# Swaps in a nanobody against toxin HigB-2

The target, bacterial toxin HigB-2: MLFVELTPFIAFRAAHWADEELRSLQNHLLENPNAGDVIRGSSGLRKLRWAASGRGKRGGARVIYYHYVSNERIYLIYGYVKNEQEDLTPEQIKLLAQLMKDITHG

The starting nanobody, numbered sequentially along its chain: QVQLVESGGGLVQAGGSLRLSCAASGSTSEPYPMGWYRQAPGKQRELVAAILRSGYIYYADSVKGRFTISRGNAKNTVYLQMNSLSVEDTAVYYCAAHIPFRTDDPYTERIYLYWGQGTQVTVSS

Here is the predicted structure of the unmutated complex.
Amino acid sequence: MLFVELTPFIAFRAAHWADEELRSLQNHLLENPNAGDVIRGSSGLRKLRWAASGRGKRGGARVIYYHYVSNERIYLIYGYVKNEQEDLTPEQIKLLAQLMKDITHG
Amino acid sequence: QVQLVESGGGLVQAGGSLRLSCAASGSTSEPYPMGWYRQAPGKQRELVAAILRSGYIYYADSVKGRFTISRGNAKNTVYLQMNSLSVEDTAVYYCAAHIPFRTDDPYTERIYLYWGQGTQVTVSS
Repeated sequence: MLFVELTPFIAFRAAHWADEELRSLQNHLLENPNAGDVIRGSSGLRKLRWAASGRGKRGGARVIYYHYVSNERIYLIYGYVKNEQEDLTPEQIKLLAQLMKDITHG
Repeated sequence: QVQLVESGGGLVQAGGSLRLSCAASGSTSEPYPMGWYRQAPGKQRELVAAILRSGYIYYADSVKGRFTISRGNAKNTVYLQMNSLSVEDTAVYYCAAHIPFRTDDPYTERIYLYWGQGTQVTVSS
């Protein structure tokens, strides 16, 4: 399983997590790649609620990701905490779905 | 290393047109997914238009029918034709590209969104 990080996710984790938190997320997704809920209308994007460890500065993180089964890749697309951002709009979700199709299928 | 260079901004009267250009330096055999963002004073940077590697094109609702994104003959050159400009289109316009990058970690790869320095577009009434 390969993890592919996009810039919005990298910026999120750099601002909010120590390296151990990323490793915990990766281990969780290795054990259960489909842990996140499929986002309606997204062609397979998933939203995972990631509880703060209790040592973190913020609770209630959300991780947007895509599990590309045929290449055994997990694309970590976006992350946010509820108090910093509203949910993504349907138009933003559609664009991300098309971007993931472009990246994964060529 | 990739660098993005925008050009074509300037001052224009409402109803006028401008054409922005962006060239990605740094060699590649494949076109990158590229797009245009803008940032008006006091507002967050917003996606205006994108053209993906597959040729899929996206426009923000506020510019549909007025703006056209296209690729040039060079693989990593894009244009933004902006017609029927209004004062609300005044912003700094940024070119952006999604570029894959390998890391030292064998379990991790990254896809960076690279930005140009921006070009100012000012629409006078």

All structures and binding changes described here were computed predictions, not laboratory observations.

## Mutant 1: T108->V

The swap T108->V replaced a CDR3 threonine that rested against the target's E5. It was predicted to boost binding greatly, and this mutant became the template, the best design so far and the base for further swaps.

V108 still lay against E5, and the binder's R53 gained a hydrogen bond to the backbone of target I103. Valine has a methyl where threonine has a hydroxyl, which may have made it easier to shield from water, but the contacts did not explain so large a gain.

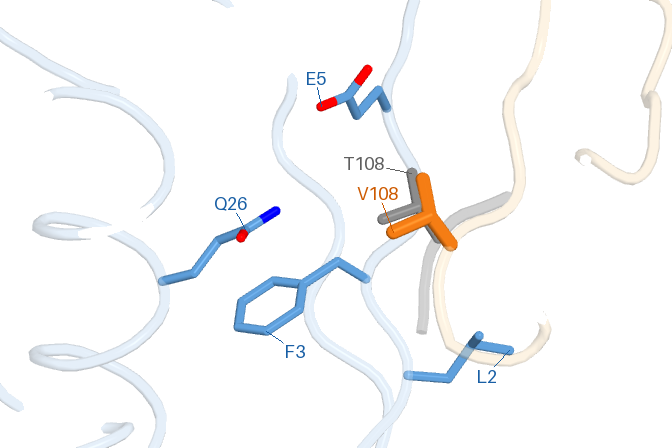
T108->V near target L2, F3, E5 and Q26, with the old side chain gray, the new one orange and target residues blue. These views use one predicted model apiece and draw its polar contacts as dashes; the text counts only contacts that most of the models share.

## Mutant 2: P33->L and H98->G

P33 in CDR1 and H98 in CDR3 both touched L99 on a target helix. With leucine and glycine in their places, predicted binding was weaker.

Neither new residue held a stable contact, and binder R53 lost its hydrogen bonds to target D102 and I103. New packing by binder Y32, L52 and Y56 apparently could not compensate for those losses.

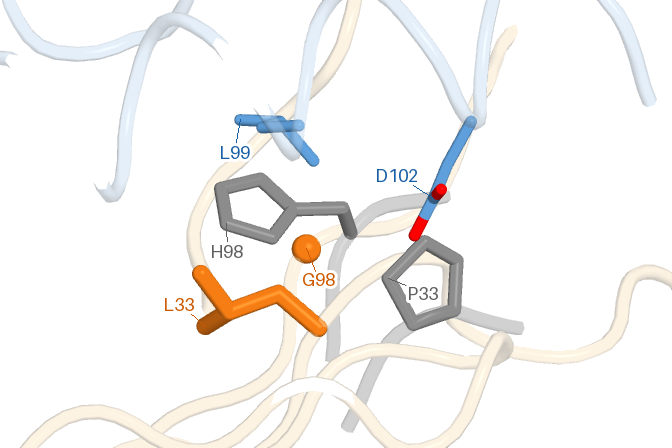
P33->L and H98->G beside target L99 and D102.

## Mutant 3: I111->R

Arginine replaced CDR3's I111, which nestled among target V4, L6 and I103 and made backbone hydrogen bonds with E5 and T7. The result was a large predicted loss.

The complex could not be modelled reliably. A long, charged side chain probably fitted poorly among three hydrophobic neighbours.

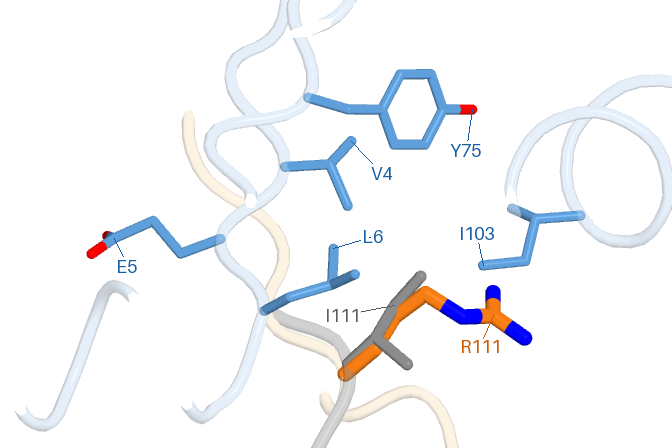
I111->R among target V4, E5, L6, Y75 and I103.

## Mutant 4: P33->W and H98->F

The binder's P33 and H98, both in contact with target L99, became tryptophan and phenylalanine. This pair was predicted to diminish binding.

F98 reached target P8 and L99, whereas W33 only grazed L95 and L99. Binder Y32 met target I103 and binder E109 formed a salt bridge with target R73, but R53 again lost its hydrogen bonds to the target. Two bulky rings may have disturbed the fit against the helix.

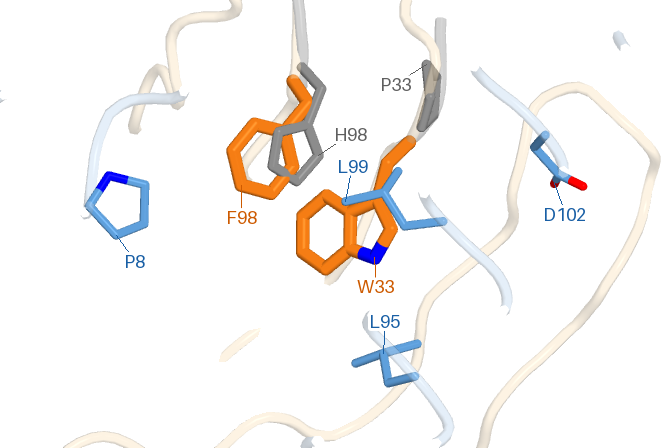
P33->W and H98->F with target P8, L95, L99 and D102.

## Mutant 5: S54->R and L113->V

Arginine replaced CDR2's S54, which hydrogen-bonded to target D102, and valine replaced CDR3's L113, which leaned on target T7 and bonded to it through the backbone. The mutant was predicted to bind far worse.

R54 found no lasting partner, while V113 kept the backbone bond but lost the packing. Withdrawal from D102, poorer coverage of T7 or both could have been responsible.

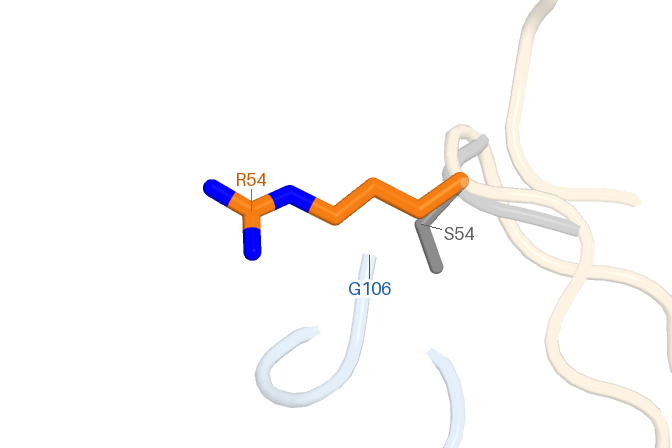
S54->R near target G106, with the old binder laid onto the new pose.

## Mutant 6: Y107->V and L113->Y

In CDR3, Y107 paired its backbone with target F3, and L113 sat against target T7. Changing them to valine and tyrosine was predicted to be severely damaging.

No dependable binding arrangement emerged. Tyrosine might have crowded T7, or valine might have altered the loop's shape, but the effects could not be separated.

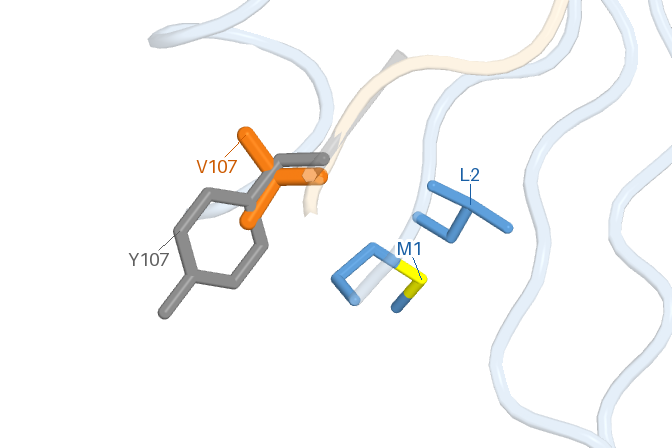
Y107->V beside target M1 and L2.

## Mutant 7: I111->Y and Y112->Q

Tyrosine took the place of binder I111 among target V4, L6 and I103, and glutamine replaced binder Y112, which touched target I10. Predicted binding fell sharply.

The nanobody's placement was too uncertain to assign contacts. A large ring plausibly overfilled the space that isoleucine had occupied, although glutamine may also have contributed.

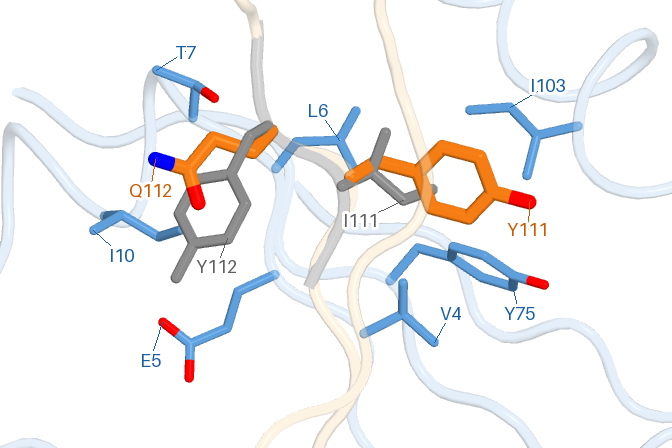
I111->Y and Y112->Q with target V4, E5, L6, T7, I10, Y75 and I103.

## Mutant 8: Y107->F and V108->T

Binder Y107, backbone-paired with target F3, lost its hydroxyl, while binder V108, against target E5, reverted to threonine. Together they brought a large predicted loss.

There was no trustworthy structure to inspect. Undoing the first swap was the likelier cause, since that position alone had mattered greatly.

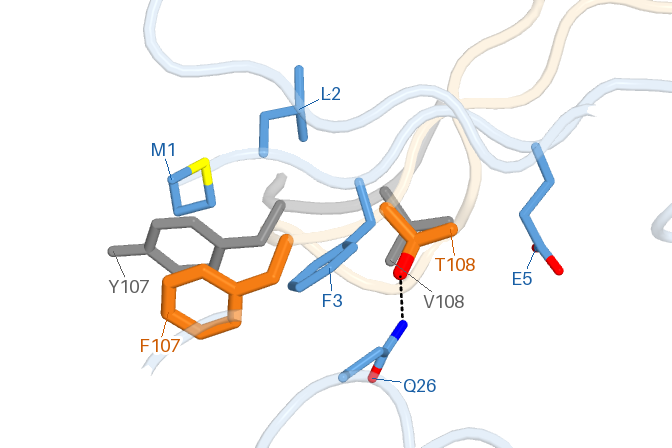
Y107->F and V108->T near target M1, L2, F3, E5 and Q26.

## Mutant 9: F101->L and V108->T

Here the reversion beside target E5 accompanied leucine in place of CDR3's F101, which had no stable target contact. Predicted binding was much weaker.

L101 stayed unengaged, T108 still touched E5, and binder D105 even gained a salt bridge with target R23. These contacts did not account for the loss, but suspicion again fell on threonine.

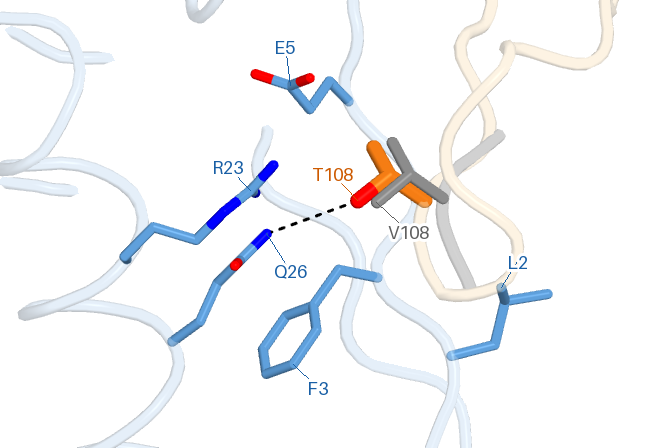
V108->T with target L2, F3, E5, R23 and Q26.

## Mutant 10: E109->K

This swap reversed the charge of CDR3's E109, which touched target L2 and paired its backbone with F3 and E5. It was predicted to be damaging.

K109 kept those contacts and sat near the target's positively charged R73, while binder R53 lost its bond to target I103. Whether either difference caused the loss was unclear, and one swap could not establish a rule about charge.

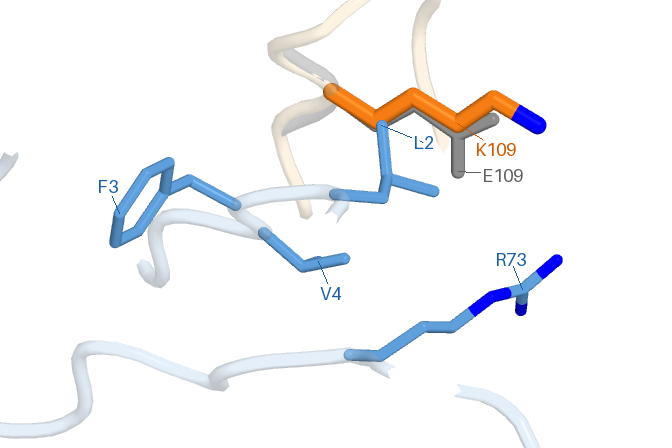
E109->K beside target L2, F3, V4 and R73.

## Mutant 11: F101->R and Y112->I

In CDR3, the unengaged F101 became arginine, and Y112, which lay on target I10, became isoleucine. The combination was predicted to be advantageous, and both swaps entered the template.

R101 made no lasting contact, and I112 only brushed target T7 and I10. Elsewhere, binder R53 settled against target D102, and binder I111 against target Y75. The loop may have seated itself better, though neither swap could be credited alone.

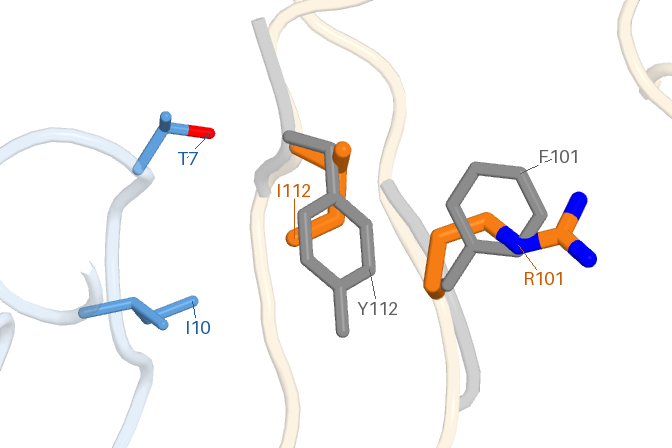
F101->R and Y112->I with target T7 and I10.

## Mutant 12: P33->L and H98->F

Leucine and phenylalanine replaced binder P33 and H98, both still touching target L99. Predicted binding was stronger, making this the new template.

F98 contacted target P8 and L99, and L33 lightly touched L95 and L99. Binder Y32, L52 and E109 gained packing on target I103, L95 and V4, respectively, although binder R53 lost contacts. Compared with mutants 2 and 4, made on an earlier template, this suggested that a ring at 98 worked well beside a medium-sized hydrophobic residue at 33.

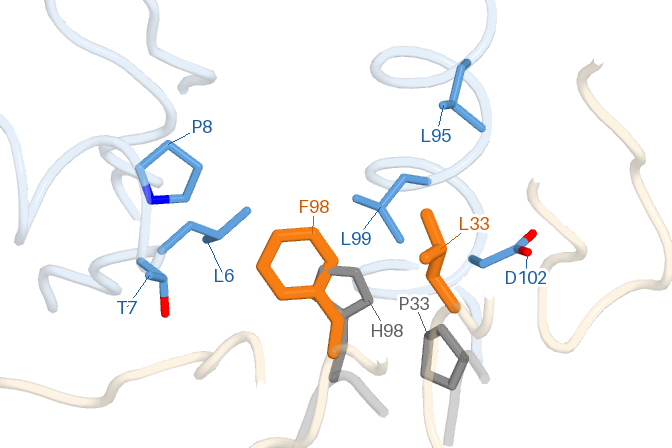
P33->L and H98->F among target L6, T7, P8, L95, L99 and D102.

## Mutant 13: Y58->F

This swap removed the hydroxyl from CDR2's Y58, which rested on target E91 and L95. It was predicted to be tolerated, with no clear gain, so the template kept tyrosine.

F58 made the same contacts, suggesting that the ring did the work.

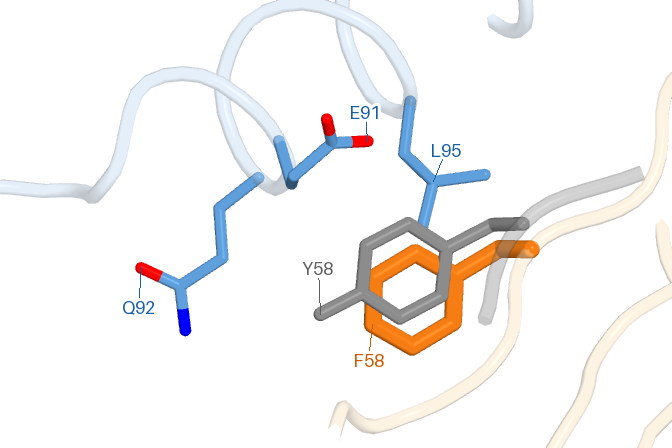
Y58->F beside target E91, Q92 and L95.

## Mutant 14: E109->L and R110->H

Leucine replaced binder E109, which lay along the target strand from L2 to E5. Histidine replaced binder R110, which formed a salt bridge with target E5, touched I10 and sat near R13. Predicted binding was essentially unchanged, and neither swap was kept.

L109 preserved the packing and backbone pairing, while H110 hydrogen-bonded to E5 and still touched I10. Relief from repulsion by R13 may have offset the lost salt bridge.

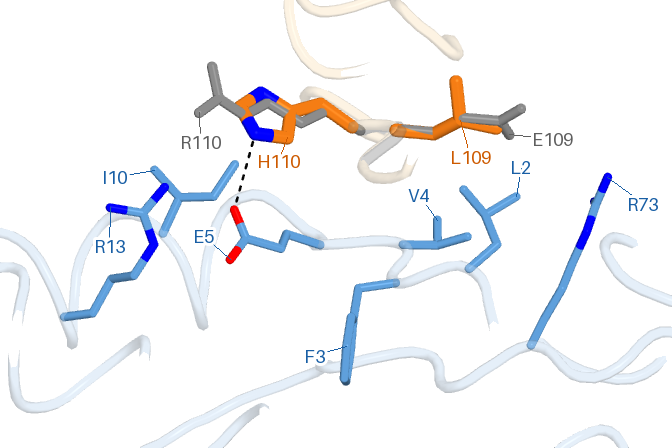
E109->L and R110->H with target L2, F3, V4, E5, I10, R13 and R73.

## Mutant 15: S54->D

Binder S54, a hydrogen-bond partner of target D102, became aspartate. The predicted effect was neutral, and serine stayed in the template.

D54 lay against D102 despite their like charges, without serine's hydrogen bonds, and binder L52 and Y58 lost some packing. Binder R53 regained hydrogen bonds to D102, which perhaps balanced the cost.

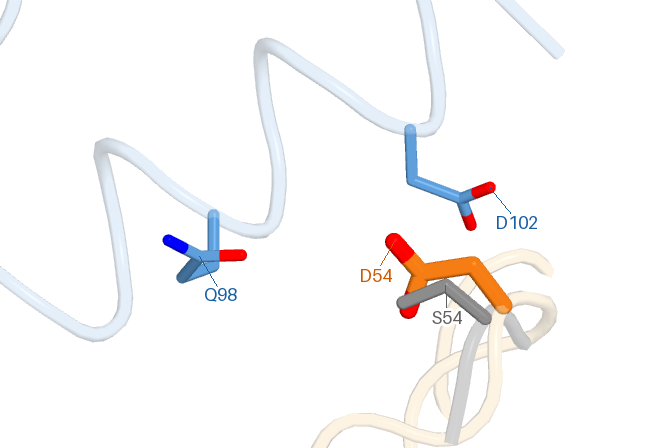
S54->D near target Q98 and D102.

## Mutant 16: I57->T and P100->E

Neither I57 in CDR2 nor P100 in CDR3 consistently touched the target. With threonine and glutamate there, the mutant was predicted to bind about as well as the template, which was retained.

The new residues also stayed out of contact, probably explaining why added polarity mattered little.

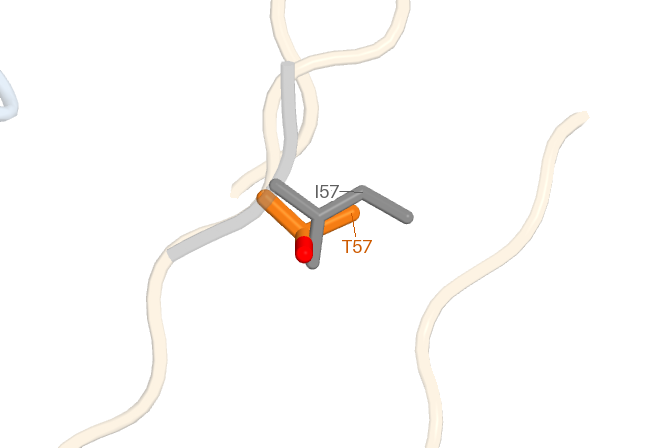
I57->T, with no target residue close enough to draw.

## Mutant 17: V108->T and I111->S

Binder V108, by now only skimming target L2, F3 and E5, reverted to threonine, and binder I111, set among target V4, L6 and I103, shrank to serine. This was predicted to diminish binding greatly.

S111 still touched L6 and bonded to target T7, but lost the other packing and the backbone pairing. Binder Y107 also lost its bond to F3, although binder E109 gained a salt bridge with target R73. Loss of the hydrophobic anchor probably loosened the strand pairing, on top of any cost from threonine.

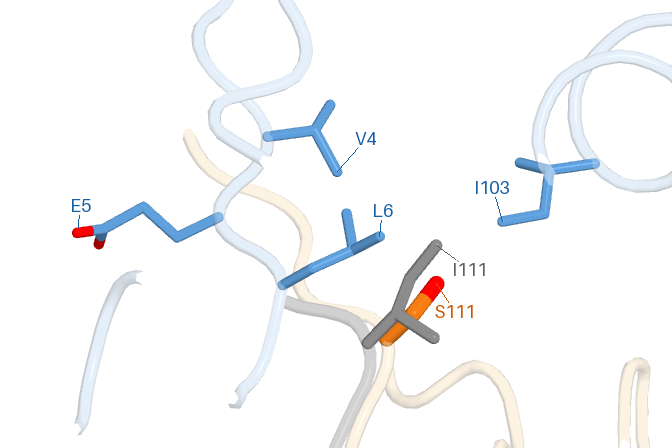
I111->S among target V4, E5, L6 and I103.

## Mutant 18: L33->P and I112->Y

Two binder residues returned to their starting identities: L33, in light contact with target L95 and L99, and I112, grazing target T7 and I10. A large predicted loss followed.

P33 and Y112 packed more firmly on L99 and I10, and binder R53 regained bonds to target D102. However, binder Y32, L52 and F98 lost their contacts with target I103, L95 and P8, respectively. One or both of the replaced residues may have helped mainly by letting others fit.

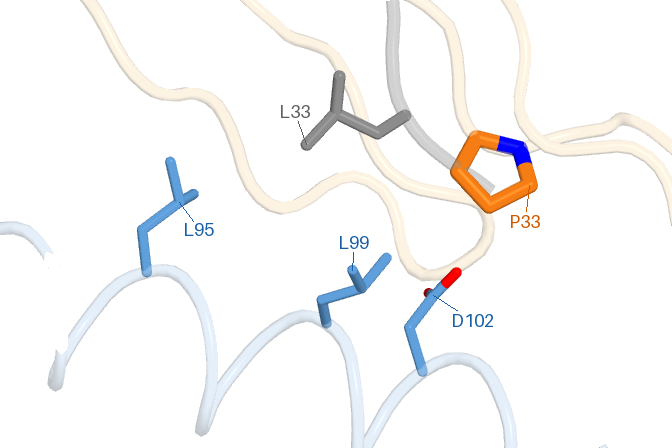
L33->P beside target L95, L99 and D102.

## Mutant 19: S29->F and E109->R

Phenylalanine replaced CDR1's S29, which had no stable target contact. Arginine replaced binder E109, which touched target L2 and V4 and paired with the backbone of F3 and E5. The result was a predicted gain, and both swaps were kept.

F29 did not engage the target. R109 retained L2 and the backbone pairing, lost V4 and approached the like-charged target R73. These contacts explained neither the gain nor the contrast with lysine in mutant 10, and neither swap was tested alone.

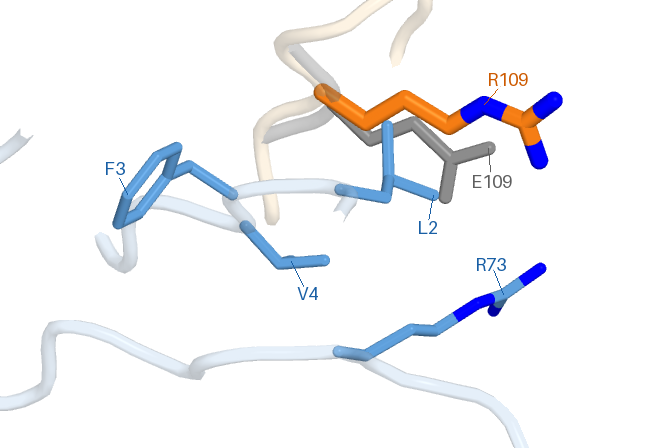
E109->R with target L2, F3, V4 and R73.

## The resulting nanobody

Mutant 19 was the best design overall: QVQLVESGGGLVQAGGSLRLSCAASGSTFEPYLMGWYRQAPGKQRELVAAILRSGYIYYADSVKGRFTISRGNAKNTVYLQMNSLSVEDTAVYYCAAFIPRRTDDPYVRRIILYWGQGTQVTVSS

It carried S29->F, P33->L, H98->F, F101->R, T108->V, E109->R and Y112->I. Its interface was modelled with confidence, and it was predicted to bind far better than the starting nanobody.

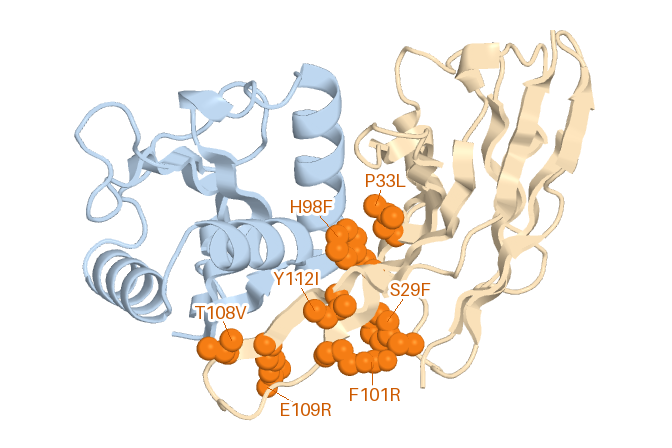
The whole final complex, with the target pale blue, the binder pale orange and side chains that differ from the start as orange spheres.

## What HigB-2 wanted from a binder

The predictions favored a CDR3 running along the target's N-terminal strand, with binder positions 107, 109 and 111 pairing their backbones with target F3, E5 and T7. Isoleucine at 111 suited the hydrophobic patch of target V4, L6 and I103, and valine at 108 was strongly preferred to threonine. Binder R110 and L113 added contacts with target E5, I10 and T7, while position 109 followed no simple charge rule.

Against the target's C-terminal helix, the predictions favored hydrophobic and aromatic packing from binder Y32, L52, Y56, a ring at 58, and F98 combined with L33. A small polar residue at 54, serine or aspartate, kept contact with target D102.

They argued against charged, bulky or tiny replacements for binder I111 and against threonine at 108. Mutants that replaced L113, put arginine at 54, or paired L33 with G98 or W33 with F98 were also predicted to bind worse, although those swaps were judged only in combination.